# Side-chain changes in a minibinder against archaeoflavoprotein AfpA

The site on the archaeal flavoprotein AfpA poses a mixed chemical problem: aliphatic side chains lie among charged groups, hydroxyls and exposed backbone. A binder must cover nonpolar surface while compensating the polar groups from which it displaces water.

Target sequence: MKIAWGITGAGDRLEECVKLMKSLADKYRDRVEVYAYISKSGVVVLRHYRLLDYVRSNFKTFTEISANEPFLAGQLQKGEFEFLLIMPATSNTVAKLAVGIADTLLTNAAISAVKAFKPVYIFPTDREEGLITTKLPNGKELVLRVRKEDAENVRKLREMEGFYVLNDPREVESVIEKHLEDINRRTLKDLRRGQPTSQQKL

Starting 73-residue minibinder: GEEEEAEELRQQMFDLVEQMIEVAQTDDARVKELIEEFIETHFRYDEIVPDDDDPDYLQVLDTITLFLRKYGD

Structure prediction before any mutation:
């Protein structure tokens, strides 16, 4: 089973997401292959947290050039991946998906996947309205708002067919197990249909 | 040369983050434009100086991760 894993520029819990995906790739090594697709923003953040080389060394890794390069959307439409996982997802990525904007590698891939009946799993980092506060280099405070509209976009995405919003990265293991079980059920059905119900059907 | 280009790119990244801070509460479209320019400047800089560990530079990168969390893809 091949999985496409999209990484956006959401730095919150990024290391947790990366380490979890490595552990799952190791646990399912014989049954699951994970391909990493990193947005332009994701490269900056992974590089800053010193995780970019870790991802490149542990996964088949691609970085965004444009919405169609690498051609992840076409790979999903052809069924080369069982599903798309976007983890972590920025508020801007969620907003684009909620309204159907496909102008980036991962938004184009997600919308194309759903059109081809491939499920898209998303872990948004900012799910609830609130304030993000940090200190700047000059000692002053920066406050950024997670708006009510940002939380509404997550709720809208939960209601959209083919999109599945994760509440915690650890849910990915259950997603993997479900898809492996579905493949096994399809294989068992194909073997029963491929065997003559009587060997008299010569 | 390369050292002079790196110094210019580094200063440009500092200037871009300062501009983002100035408009952060008032102009989302301008912040997104500045982010795109920052990402391009960072790619060029990283090709020349892939291991800049100066505390002031790292603090600029800490600041940009917050902007990317809200406005990035």
């Amino acid at each position: 089973m091949k999985i496409a894993w999209g990484i956006t520029g959401a730095g919150d819990r990024l290391e947790e997401c990366v380490k979890l995906m490595k552990s799952l790739a190791d646990k399912y090594r014989d049954r699951v292959e994970v391909y990493a697709y990193i947005s332009k923003s994701g490269v900056v953040v992974l590089r800053h947290y010193r995780l970019l080389d870790y991802v490149r060394s542990n996964f088949k890794t691609f970085t965004e050039i444009s919405a169609n390069e690498p051609f992840l959307a076409g790979q999903l439409q052809k069924g080369e991946f069982e599903f798309l996982l976007i983890m972590p997802a920025t508020s801007n990525t969620v907003a684009k998906l909620a309204v159907g904007i496909a102008d980036t590698l991962l938004t184009n891939a997600a919308i194309s996947a759903v059109k081809a009946f491939k499920p898209v799993y998303i872990f948004p980092t900012d799910r609830e309205e609130g304030l993000i506060t940090t200190k700047l280099p000059n000692g002053k405070e920066l406050v950024l708002r997670v708006r009510k509209e940002d939380a509404e976009n997550v709720r809208k995405l939960r209601e959209m067919e083919g999109f599945y919003v994760l509440n915690d990265p650890r849910e990915v293991e259950s997603v993997i197990e479900k898809h492996l079980e579905d493949i096994n059920r399809r294989t068992l059905k194909d073997l029963r249909r491929g065997q003559p119900t009587s060997q008299q059907k010569l | 040369g390369e050292e002079e280009e790196a110094e210019e790119l580094r200063q440009q990244m500092f200037d871009l983050v300062e501009q983002m801070i100035e408009v952060a509460q008032t102009d989302d479209a301008r912040v997104k434009e500045l982010i795109e320019e920052f990402i391009e400047t960072h790619f060029r800089y990283d090709e020349i100086v892939p291991d800049d560990d100066d505390p002031d530079y790292l603090q600029v990168l800490d600041t940009i991760t917050l902007f990317l969390r809200k406005y990035g893809d």

All structures and binding outcomes here are computational predictions, not experimental measurements. Each mutant is made from and compared with the parent, the best design so far. Changes are carried forward only where stated.

## 1. p.Gln25Trp

The change p.Gln25Trp is predicted to impair binding. In a binder loop, Gln25 hydrogen-bonds to the backbone of target Val143, whereas tryptophan finds no lasting partner. Binder Lys70 also loses its bonds to target Arg145 and Asp150. The indole seems a poor substitute for the flexible amide.

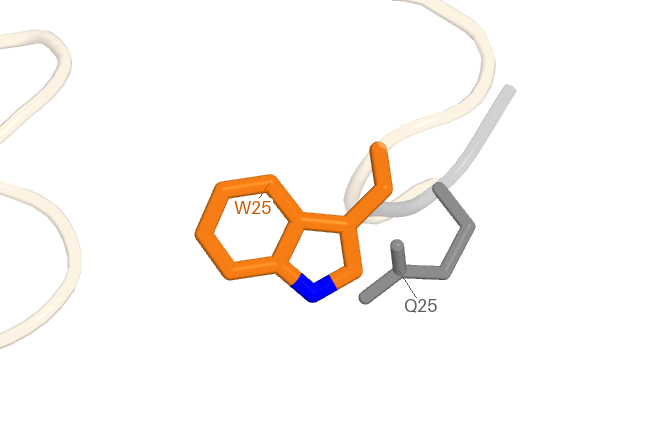
Close-up of p.Gln25Trp, with the parent overlaid on the new pose; throughout the close-ups, old side chains are gray, new ones orange and any target residues blue. Dashes in these pictures mark polar contacts in a single prediction; a bond that most other predictions lack is treated as absent in the text.

## 2. p.Lys32Arg, p.Ile39Lys, p.Leu58Ile

The mutant carrying p.Lys32Arg, p.Ile39Lys and p.Leu58Ile is expected to be a weaker binder. Binder positions 32 and 58 keep their contacts, but position 39, in helix 2, trades target Val44 for Ser41 and brings a positive charge beside target Lys40. That may be unfavorable, although binder Gln25 and Lys70 also lose polar bonds.

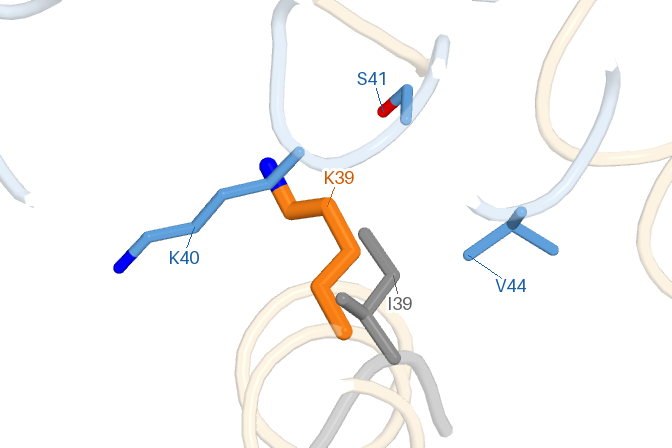
The change p.Ile39Lys with target Lys40, Ser41 and Val44.

## 3. p.Gly72Ile

Introducing p.Gly72Ile is predicted to destabilize the complex severely. The backbone of Gly72, in the binder's tail, hydrogen-bonds to target Thr90; the mutant cannot be placed reliably. The tail may need glycine's small size or conformational freedom.

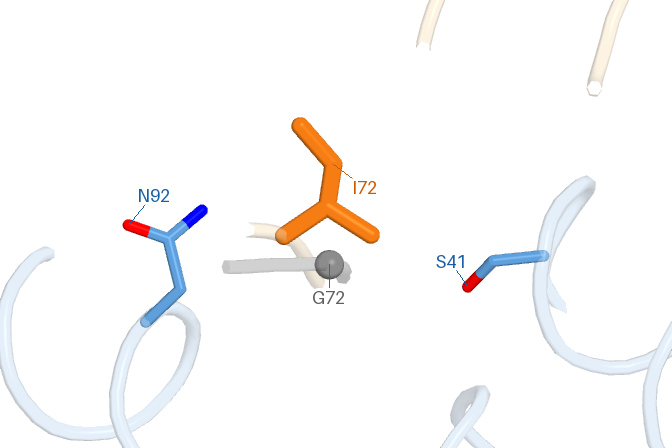
The change p.Gly72Ile with target Ser41 and Asn92.

## 4. p.Leu61Phe, p.Tyr71Arg, p.Asp73Tyr

Together, p.Leu61Phe, p.Tyr71Arg and p.Asp73Tyr are predicted to impair binding greatly. The binder shifts, its Phe61 reaching target Val44 and Arg47 as well as His48, while its Arg71 keeps the backbone bond to target Asn92. Binder Asp73 bonds to target Gly9, Ser39, Ser41, Asn92 and Lys96, but tyrosine only grazes this pocket. Losing that network is a plausible cause, though not an isolated one.

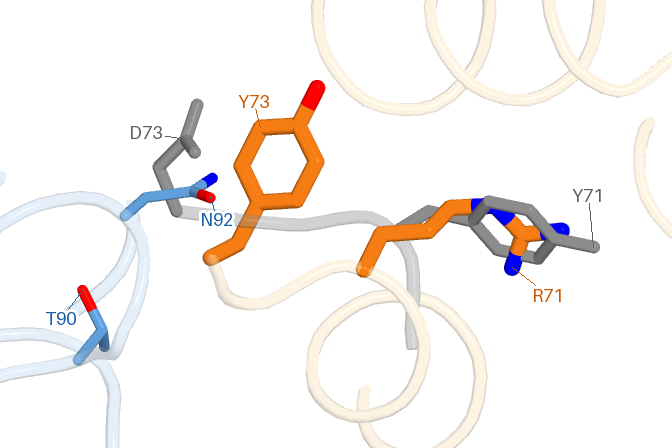
The changes p.Asp73Tyr and p.Tyr71Arg with target Thr90 and Asn92, the parent overlaid on the new pose.

## 5. p.Leu58Gln

With p.Leu58Gln, predicted binding is essentially unchanged. Either side chain at this position in binder helix 3 only brushes target His48, suggesting a peripheral role.

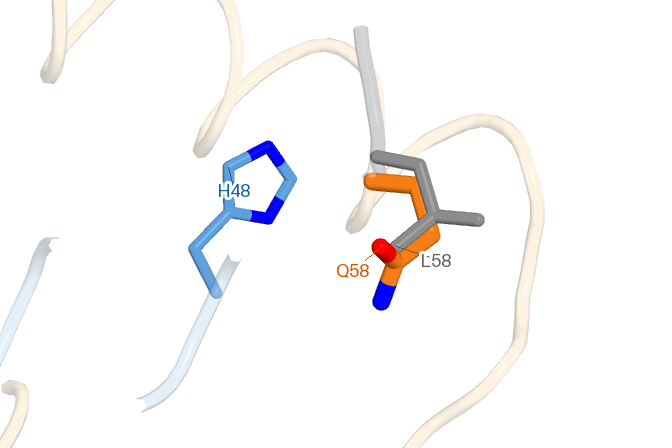
The change p.Leu58Gln beside target His48.

## 6. p.Ala24Met, p.Ile64Tyr, p.Lys70Asp

A much weaker binder is expected from p.Ala24Met, p.Ile64Tyr and p.Lys70Asp. Binder Met24 makes no persistent contact, and binder Tyr64 rests on target Val44, which binder Leu68 leaves. At binder position 70, aspartate gives up the hydrogen bond to the target Arg145 backbone and faces target Asp150 with a like charge instead of a salt bridge. Repulsion and disturbed packing may both contribute.

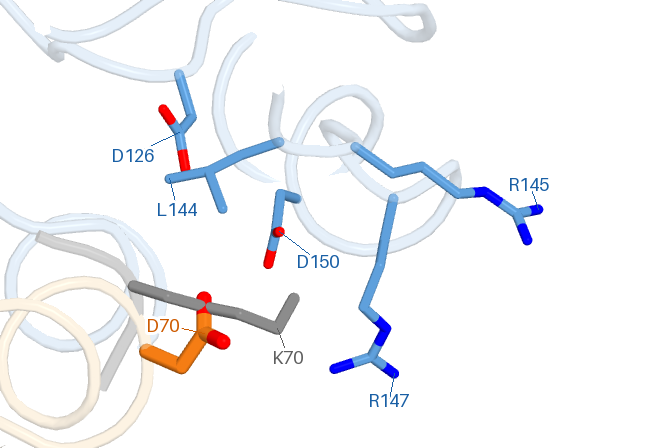
The change p.Lys70Asp with target Asp126, Leu144, Arg145, Arg147 and Asp150.

## 7. p.Asp51Tyr, p.Tyr71Phe, p.Asp73Asn

Combining p.Asp51Tyr, p.Tyr71Phe and p.Asp73Asn is predicted to improve binding, and this mutant becomes the parent. In a binder loop, Asp51 scarcely reaches target Arg47, whereas Tyr51 lies against target Arg50 and hydrogen-bonds to target Asp53. The binder's own Asp53 gains a salt bridge to that Arg50.

Binder Phe71 retains the backbone bond to target Asn92, and binder Asn73 preserves the tail's network, with a hydrogen bond replacing the salt bridge to target Lys96. The new loop contacts may explain the gain, but the changes are not tested separately here.

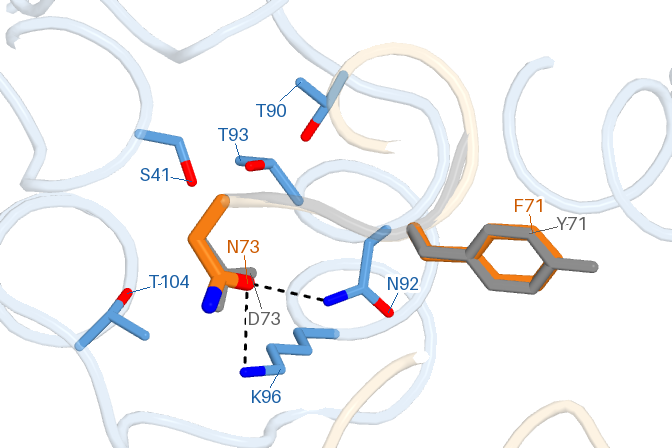
The changes p.Asp73Asn and p.Tyr71Phe with target Ser41, Asn92, Lys96 and Thr104.

## 8. p.Arg10Lys

The change p.Arg10Lys is predicted to leave binding much as it is. This position in binder helix 1 stays positive, and neither residue engages the target.

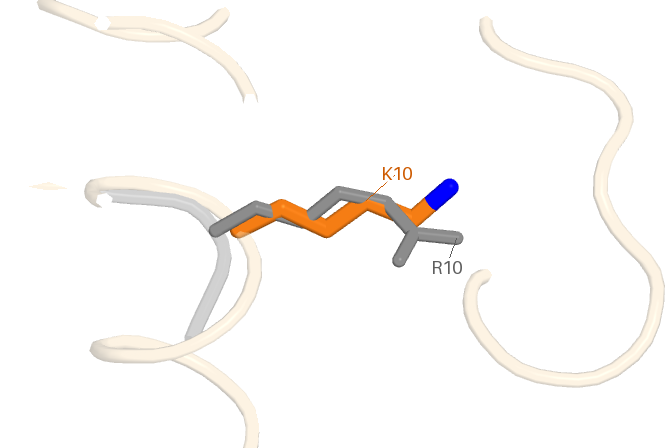
Close-up of p.Arg10Lys.

## 9. p.Lys70Leu

The change p.Lys70Leu is predicted to stabilize the complex and is carried into the new parent. Near the end of binder helix 3, lysine bonds to the target's Arg145 backbone and Asp150. Leucine instead nestles against target Ile132 and Leu144, and backbone-to-backbone hydrogen bonds now join binder Leu70 to target Asn92 and binder Arg69 to target Ser91. Nonpolar burial and backbone pairing apparently outweigh the lost polar bonds.

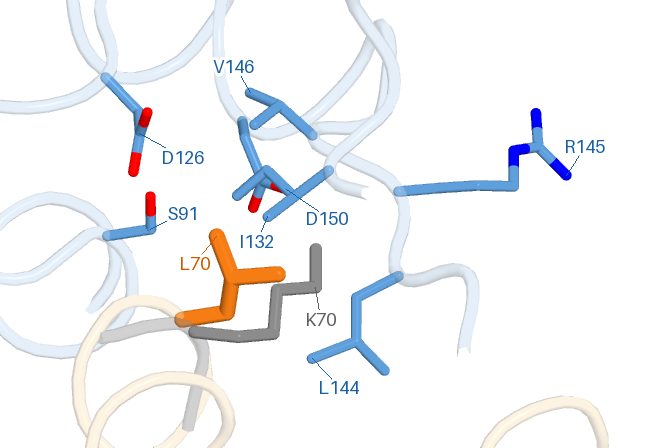
The change p.Lys70Leu with target Ser91, Ile132, Leu144, Arg145 and Asp150.

## 10. p.Ile21Trp, p.Phe67His, p.Leu68Glu

Jointly, p.Ile21Trp, p.Phe67His and p.Leu68Glu are predicted to destabilize the complex greatly. Binder position 21 loses target Leu136, and position 67 loses target Leu142 and Leu144. Binder Glu68 hydrogen-bonds to target Ser41 but no longer covers Val44. The combined loss of hydrophobic packing probably costs more than the new bond repays.

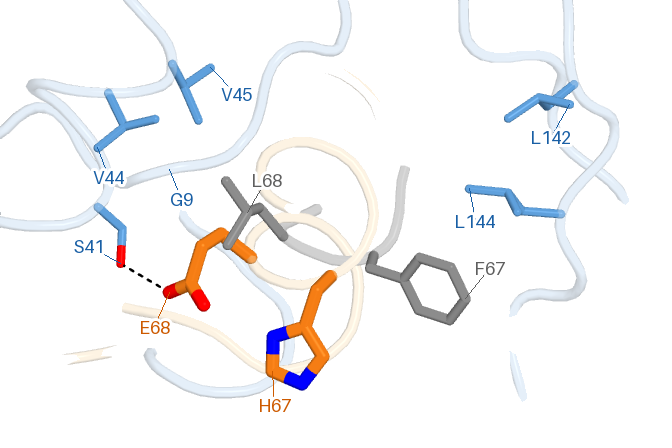
The changes p.Leu68Glu and p.Phe67His with target Ser41, Val44, Leu142 and Leu144.

## 11. p.Asp56Glu

The p.Asp56Glu mutant is expected to bind about as well as the parent. Neither acid at this position in binder helix 3 holds a contact with the target.

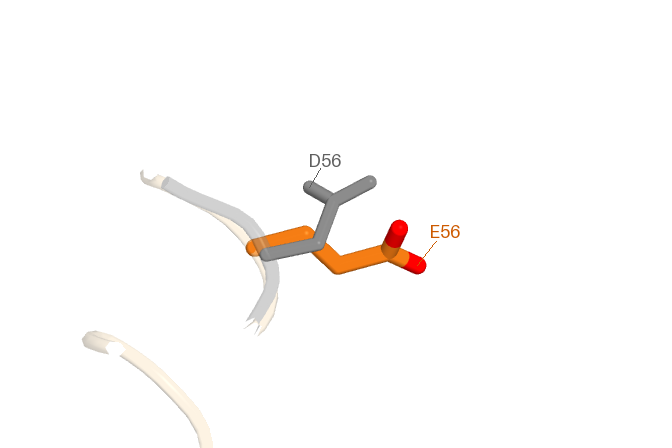
Close-up of p.Asp56Glu.

## 12. p.His42Leu, p.Arg69Tyr, p.Gly72Ser

The set p.His42Leu, p.Arg69Tyr and p.Gly72Ser is predicted to impair binding severely. In the parent, His42 touches target Val44, Arg69 forms a salt bridge with target Asp126 beside Asp12, and Gly72 bonds to target Thr90. The mutant's placement is too uncertain to assign contacts. Removing the cation from an acidic patch, or enlarging the glycine, could be responsible.

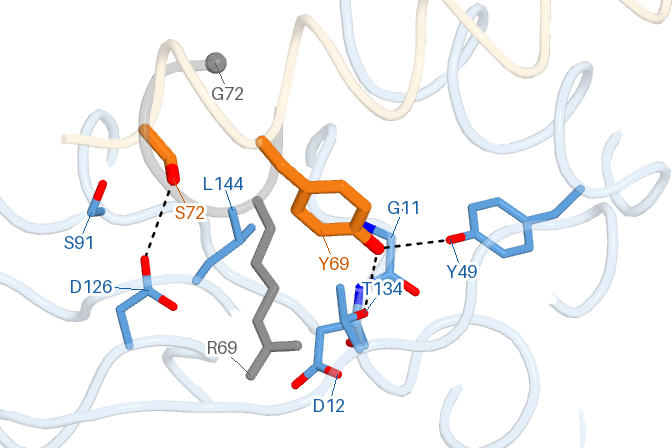
The changes p.Arg69Tyr and p.Gly72Ser with target Asp12, Ser91 and Asp126.

## 13. p.Ile21Val

No appreciable difference in binding is predicted for p.Ile21Val. Valine in binder helix 1 still meets target Leu136, so a smaller branched side chain appears sufficient.

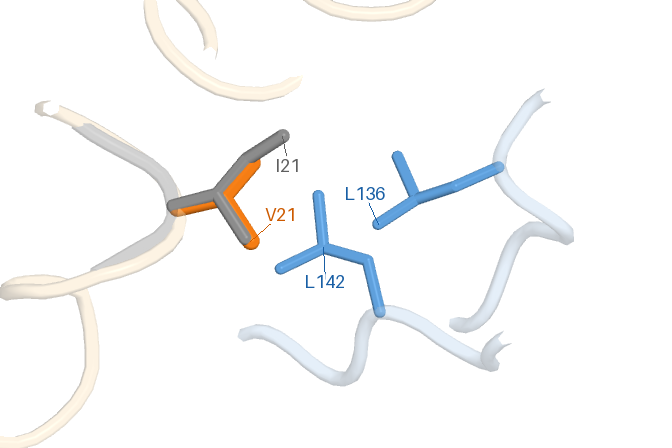
The change p.Ile21Val with target Leu136 and Leu142.

## 14. p.Leu58Gln

On the present parent, p.Leu58Gln is again predicted to be neutral. Binder Gln58 now hydrogen-bonds to target His48, perhaps merely replacing bonds to water.

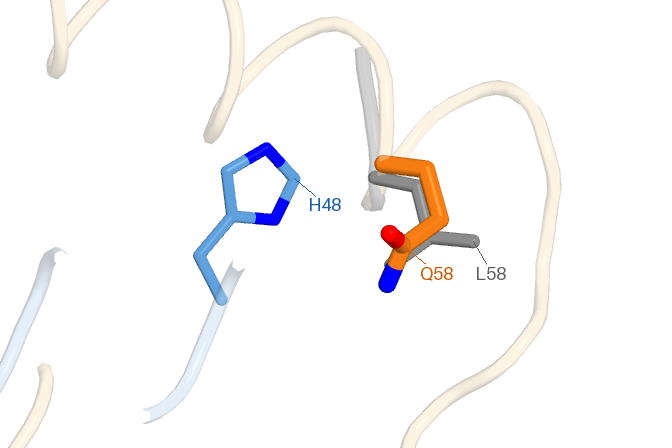
The change p.Leu58Gln with target His48.

## 15. p.Thr63Ala

Predicted stability of the complex stays about level with p.Thr63Ala. Both residues, in binder helix 3, only skim target Leu136 and Leu142. Binder Leu66 gains packing against target Thr133, Leu142 and Leu144 while binder Gln25 loses its hydrogen bond, and these effects may cancel.

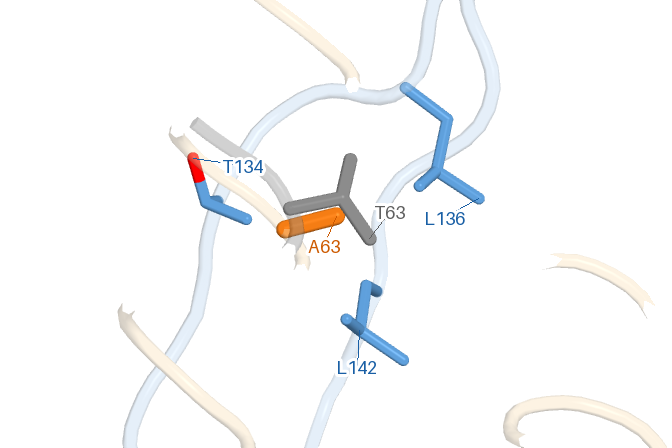
The change p.Thr63Ala with target Thr134, Leu136 and Leu142.

## 16. p.Phe43Pro, p.Asp46Glu, p.Asp52Ala

With p.Phe43Pro, p.Asp46Glu and p.Asp52Ala, the mutant is expected to be a weaker binder. Binder Glu46 keeps the salt bridge to target Arg47, and binder position 52 loses only a glancing contact with target Arg50. Proline forfeits the packing of binder Phe43 against target Lys40 and Val43, and binder Ile39 and Tyr51 lose some contacts too. Lacking an amide hydrogen, proline may distort binder helix 2.

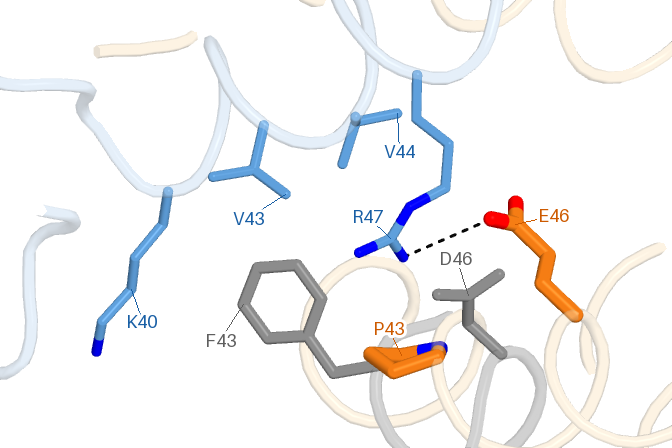
The changes p.Asp46Glu and p.Phe43Pro with target Lys40, Val43, Val44 and Arg47.

## 17. p.Asn73Asp

The reversion p.Asn73Asp is predicted neither to improve nor to impair binding. The binder's tail keeps its network and regains the salt bridge to target Lys96. This suggests that the gain in mutant 7 owes more to p.Asp51Tyr, p.Tyr71Phe or both.

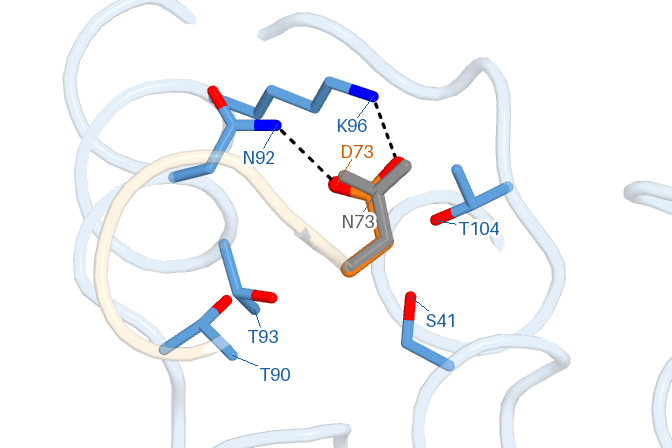
The change p.Asn73Asp with target Ser41, Asn92, Lys96 and Thr104.

## The resulting design and the target's preferences

Mutant 9 is the best design overall. It carries p.Asp51Tyr, p.Lys70Leu, p.Tyr71Phe and p.Asp73Asn, has a confidently modelled interface, and is expected to be a much stronger binder than the starting design.

Final sequence: GEEEEAEELRQQMFDLVEQMIEVAQTDDARVKELIEEFIETHFRYDEIVPYDDDPDYLQVLDTITLFLRLFGN

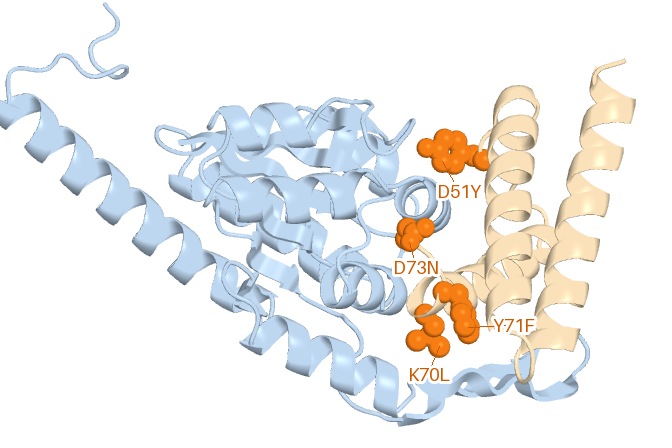
The final complex, with the target pale blue, the binder pale orange and side chains that differ from the start as orange spheres.

The predictions favor a binder anchored by the end of helix 3 and its tail. Single changes support leucine at 70 against target Ile132 and Leu144, glycine at 72, and either asparagine or aspartate at 73 in the polar pocket around target Asn92 and Lys96. They also favor glutamine over tryptophan at binder position 25.

Combined changes suggest, less firmly, that the binder benefits from Arg69 opposite target Asp126, Phe67 and a branched aliphatic residue at 21 against the target's strand leucines, and nonpolar Ile39, Phe43 and Leu68 along the target helix bearing Val44. Binder Tyr51 may usefully extend the interface to target Arg50.

Binder positions 10, 56, 58 and 63 tolerate the single changes tried. The predictions argue against bulk at 72 or 73, an acid facing target Asp150, charged replacements for hydrophobic contacts, and proline within helix 2.